Side-chain recognition between an antibody Fv and a bacterial IraD/Gp25-like protein

The target, an IraD/Gp25-like domain-containing protein: MVRQEQDVEEAIKIILLTRKGERPMRPEFGSDLHRLVFDPNDATSAGMAKRFVMEALARWEPRIEVTDVEAWADVADPGRLILSIHYQFLSTNSIRNLVFPYYVIPGEE

The starting Fv, with heavy chain (HC) and light chain (LC): VH: QVQLVESGAEVKKPGSSVKVSCKASGGSFSEFGFSWVRQAPGQGPEWMGGIIPQAEIIKYAPKFQGRVTITADDFAGTVYMELSSLRSEDTAMYYCAKLSSLIDPSEGDVWGKGTTVTVSS VL: QSVLTQPPSVSAAPGQKVTISCSGSSSNIGSYSVSWYQQLPGTAPKLLIYDNDERPSGIPDRFSGSKSGTSATLGITGLQTGDEADYYCGTSDDRYYFYVVFGGGTKLTVL

The site includes a helical face bearing E10, K13, I14 and L17, a loop around R23, and a strand around Y103. Antibody residues carry the prefix HC or LC and are numbered sequentially along each chain; unprefixed residues belong to the target. All structures and binding outcomes here are computed, and none is measured. Each candidate is compared with the parent sequence, the best design up to that point.

1. HC L102F is predicted to be strongly unfavorable. In the parent sequence, this CDR-H3 leucine rests against I14 and L17 on the helix. The candidate has no reliable pose, so its contacts are unknown, but a rigid aromatic ring may not fit where a branched aliphatic side chain does. Leucine stays.

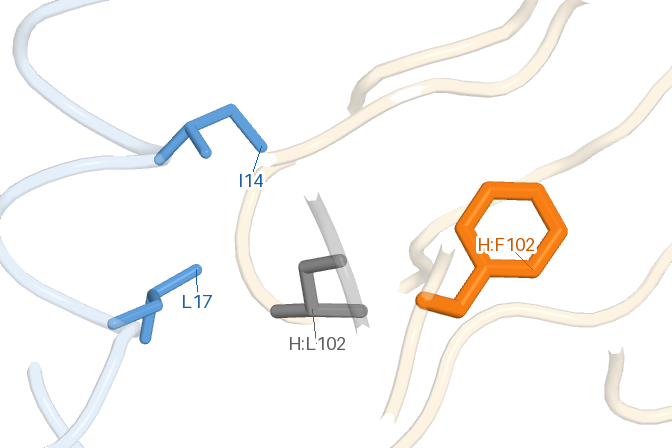
HC L102F overlaid on the parent pose beside I14 and L17, with the old side chain gray, the new one orange and target residues blue. Each close-up shows one of several predicted models, with close polar atoms joined by dashes; the text counts only contacts that most of the models share.

2. HC I57N, HC L102I and LC Y96H together greatly weaken predicted binding. In the parent, HC I57 lies against E10 and I14, HC L102 meets I14 and L17, and LC Y96 grazes R3. The candidate cannot be placed with confidence. A polar amide at HC 57 or altered branching at HC 102 could spoil the helix contact, but the effects cannot be separated. None is kept.

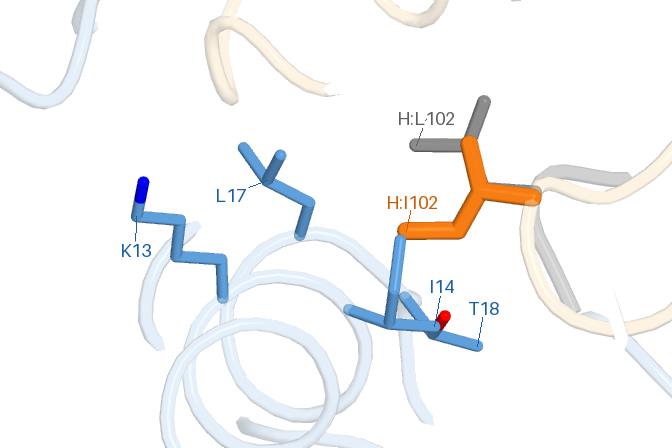
HC L102I overlaid on the parent pose near K13, I14, L17 and T18.

3. If HC S28R is introduced, binding is expected to stay about the same. The CDR-H1 serine has no lasting contact. Arginine reaches P106 but also approaches the positive R19, while LC D51 loses its contact with M25. Gains and costs plausibly cancel, and the parent is unchanged.

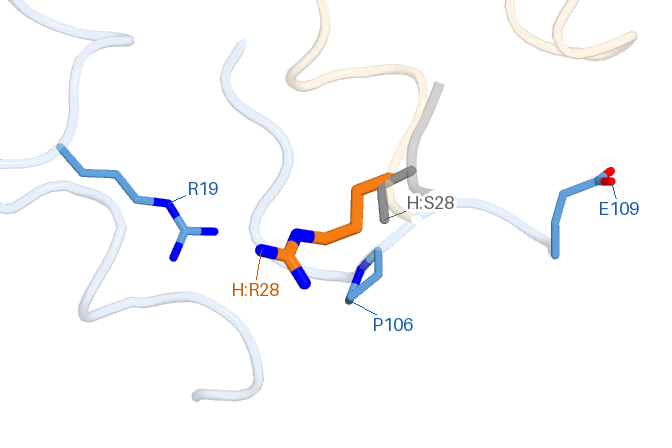
HC S28R with R19, P106 and E109.

4. HC S30V with HC I103L is predicted to be favorable. Serine at HC 30 only brushes Y103, whereas valine sets a nonpolar surface against it. In CDR-H3, leucine keeps the isoleucine's contacts with R23 and F29 and adds I14 and T18, perhaps because it branches farther from the backbone. Either substitution or both may supply the gain. This candidate becomes the parent sequence.

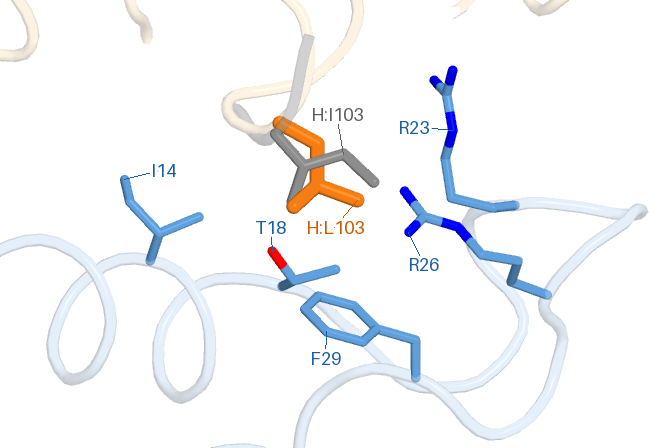
HC I103L with I14, T18, R23, R26 and F29.

5. HC S28R, made on this new parent, improves predicted binding. Where serine has no steady partner, arginine now lies against V37 and P106, and the close approach to R19 is absent. The neighboring HC V30 may help orient the loop, although HC L103 has also arrived since candidate 3. The value of a substitution can depend on its background. The arginine is carried forward.

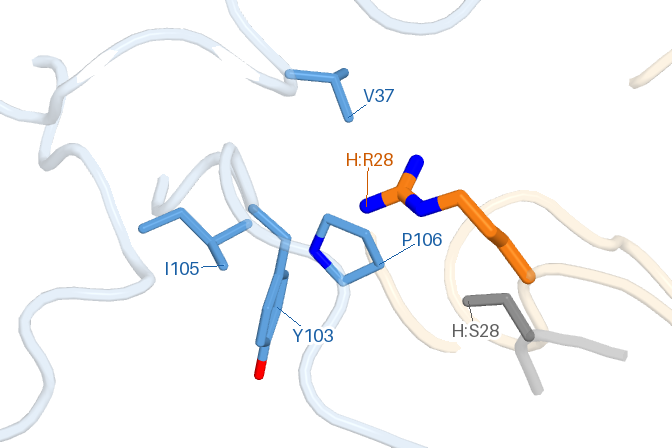
HC S28R with V37, Y103, I105 and P106.

6. With LC Y97H, binding is expected to remain much the same. The CDR-L3 tyrosine makes no consistent contact, and histidine only skims R3, probably too lightly to matter. The parent sequence is retained.

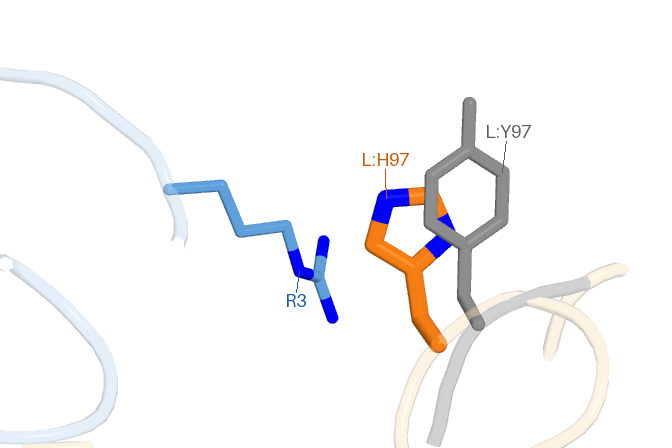
LC Y97H with R3.

7. The combination of HC E31D, LC E54I and LC Y97H is computed to be favorable. The shorter aspartate gives up the glutamate's salt bridge with R19 and finds no stable replacement. In CDR-L2, isoleucine takes over the contact with P24, a nonpolar ring that may suit it better than it suits glutamate. Histidine again grazes R3, and HC S101 gains a hydrogen bond to R23. Since LC Y97H alone is neutral, the gain probably involves one or both of the others. All three enter the parent sequence.

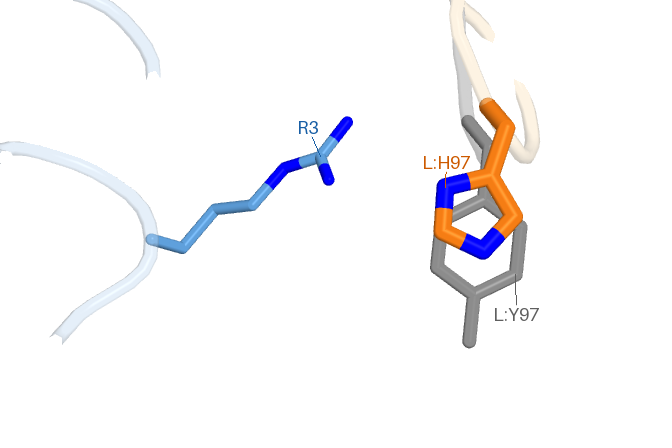
LC Y97H with R3.

8. HC A55I sharply weakens predicted binding. This CDR-H2 alanine touches K13 and forms a hydrogen bond to it through its backbone. Isoleucine keeps the touch and reaches L17 and F100, but the hydrogen bond disappears and HC L102 leaves I14. The added bulk appears to shift the antibody on the helix, so alanine remains.

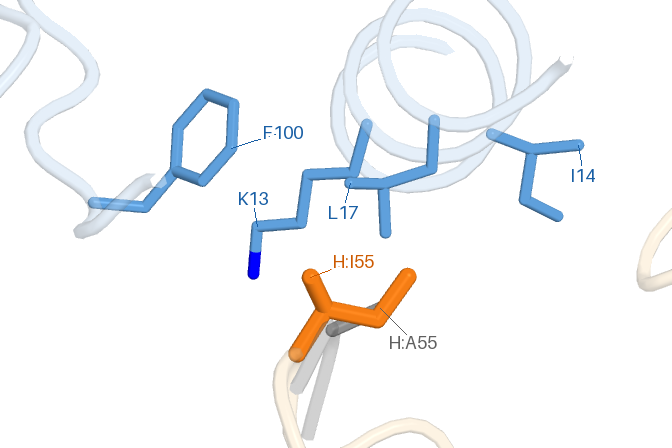
HC A55I with K13, I14, L17 and F100.

9. If HC R28T, HC L103S and LC H97G are introduced, binding is expected to weaken greatly. In the current parent, HC R28 lies along V37, P106 and G107 and hydrogen-bonds to the backbone of Y103 and I105; threonine meets only E108. Serine at HC 103 trades packing with I14, R23 and F29 for a hydrogen bond to R23. LC 97 stays marginally in touch with R3. HC I52 gains I14, but HC L102 loses it, and HC S101 loses its bond to E22. Shortening two well-engaged side chains is the likely cost, though neither is isolated. The candidate is dropped.

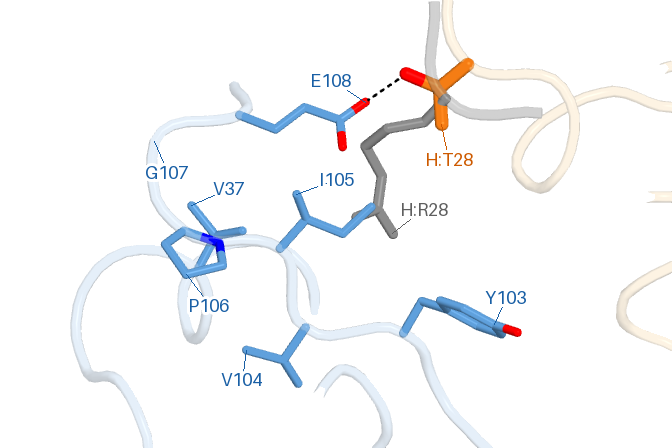
HC R28T with V37, Y103, V104, I105, P106, G107 and E108.

10. HC Q54Y with LC H97E is predicted to be strongly unfavorable. The CDR-H2 glutamine spans L17 and Y103. Tyrosine keeps Y103, packs against P101 and hydrogen-bonds to its backbone, but leaves L17. Glutamate at LC 97 turns a light touch on R3 into a salt bridge, yet sits near the negative D7 and E10. HC L102 and HC L103 both lose I14. Repulsion and displacement may each contribute, and neither substitution is adopted.

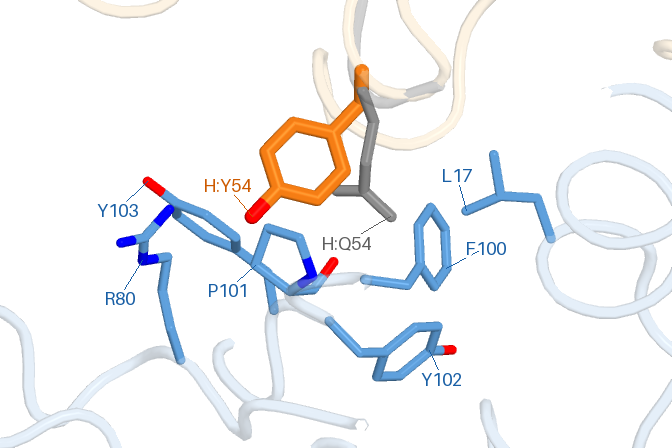
HC Q54Y with L17, R80, F100, P101, Y102 and Y103.

11. HC D31G with HC L102F greatly weakens predicted binding. The aspartate has no steady contact to lose, whereas the leucine covers I14 and L17. No dependable pose emerges. HC L102F alone behaves likewise in candidate 1, making the ring the likelier cause. The parent stands.

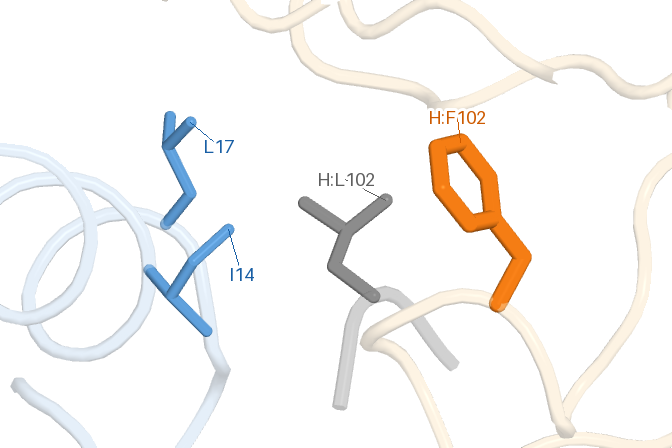
HC L102F overlaid on the parent pose beside I14 and L17.

12. If HC Q54F is introduced, binding is expected to weaken. Phenylalanine retains the glutamine's contacts with L17 and Y103 and adds F100, P101 and Y102. HC I52 gains I14 and LC D51 gains M25, but HC L102 again loses I14. As in candidate 10, a ring here seems to engage the strand at the expense of the fit on the helix. Glutamine is kept.

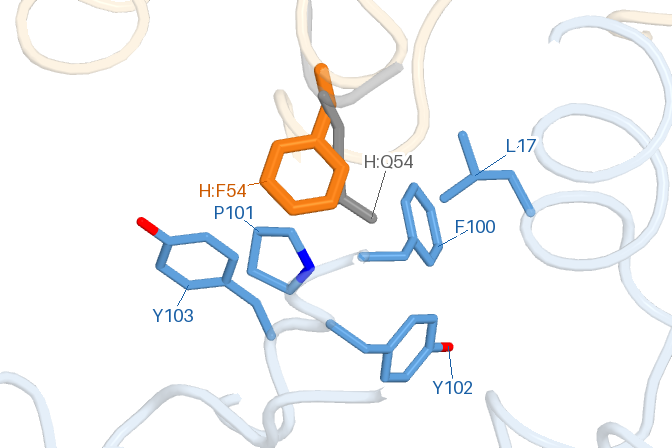
HC Q54F with L17, F100, P101, Y102 and Y103.

13. HC G27A with HC I52N is computed to be strongly unfavorable. In the parent, the glycine forms a backbone-to-backbone hydrogen bond with E108, and the isoleucine lightly touches I14. The candidate's pose is uncertain. Alanine may restrict a loop shape open to glycine, or asparagine may be too polar beside I14. Neither is carried forward.

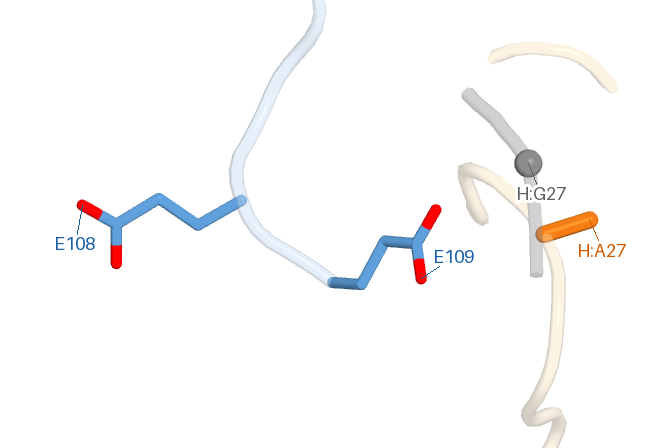
HC G27A with E108 and E109.

14. HC S101L severely weakens predicted binding. The serine nestles against R23 and hydrogen-bonds to both E22 and R23. No trustworthy pose is found with leucine, which lacks the hydroxyl and probably crowds this polar spot. Serine stays.

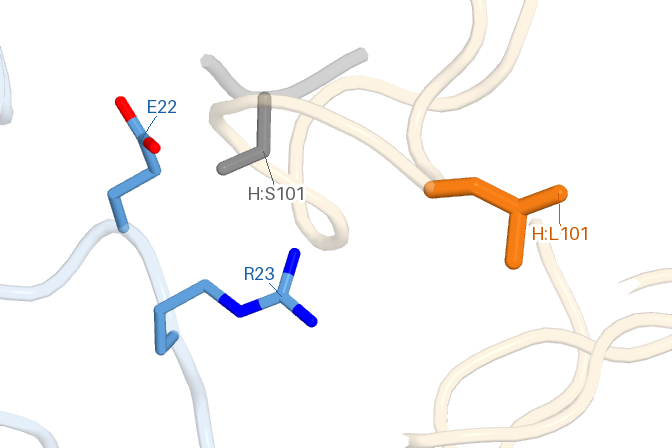
HC S101L overlaid on the parent pose beside E22 and R23.

15. If HC A55G is introduced, binding is expected to weaken greatly. Glycine preserves the backbone hydrogen bond to K13 but loses the methyl group's packing. HC I57 picks up K13, while HC L102 loses I14. Taken with candidate 8, this suggests a space sized for a methyl group, although glycine's flexibility may also matter. Alanine is retained.

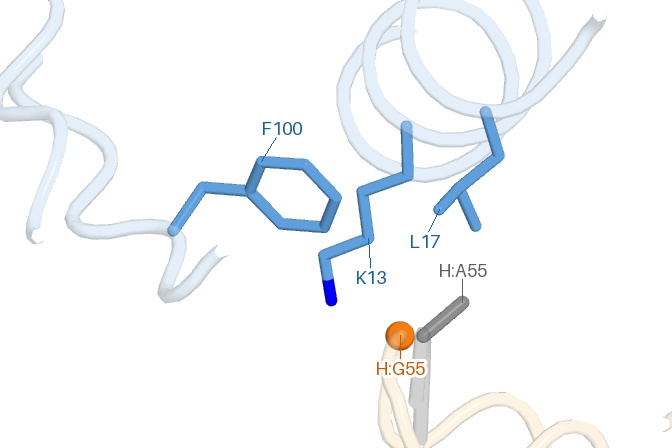
HC A55G with K13, L17 and F100.

The best design is candidate 7, with far better predicted binding than the start and a confidently modelled interface. It carries HC S28R, HC S30V, HC E31D, HC I103L, LC E54I and LC Y97H.

Its sequence: VH: QVQLVESGAEVKKPGSSVKVSCKASGGRFVDFGFSWVRQAPGQGPEWMGGIIPQAEIIKYAPKFQGRVTITADDFAGTVYMELSSLRSEDTAMYYCAKLSSLLDPSEGDVWGKGTTVTVSS VL: QSVLTQPPSVSAAPGQKVTISCSGSSSNIGSYSVSWYQQLPGTAPKLLIYDNDIRPSGIPDRFSGSKSGTSATLGITGLQTGDEADYYCGTSDDRYHFYVVFGGGTKLTVL

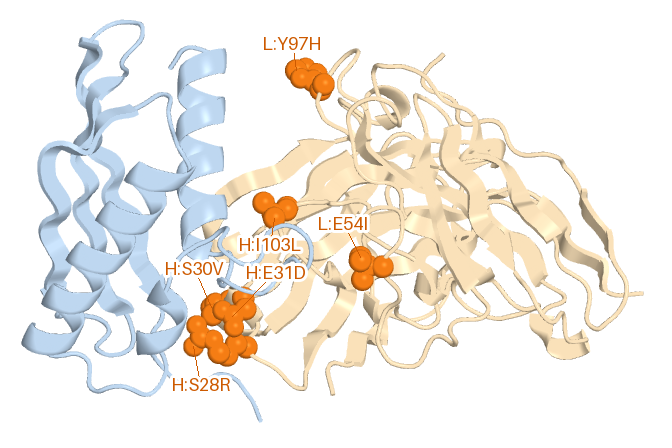
The whole final complex, with the target pale blue, the binder pale orange and side chains that differ from the start as orange spheres.

On the helix, the predictions favor aliphatic side chains of closely matched size: HC L102 against I14 and L17, HC L103 between I14 and F29, HC I57 against E10 and I14, and HC A55 at K13. HC K59 pairs with E10. Around R23, they favor the small hydroxyl of HC S101, with salt bridges from HC E107 and LC D51 and with LC I54 on neighboring P24; these last three are not tested singly.

Along the strand and the loop beyond it, the favored arrangement has HC Q54 and HC V30 against Y103, the backbones of HC G26 and HC G27 bonded to E108, and the long HC R28 lying along P106, clear of R19.

The predictions disfavor aromatic rings at HC 54 and HC 102, either enlarging or removing the methyl at HC 55, and a bulky nonpolar group at HC 101. Extra contacts do not ensure improvement: every candidate seen to lose the contact between HC L102 and I14 is predicted to bind more weakly, whatever it gains elsewhere.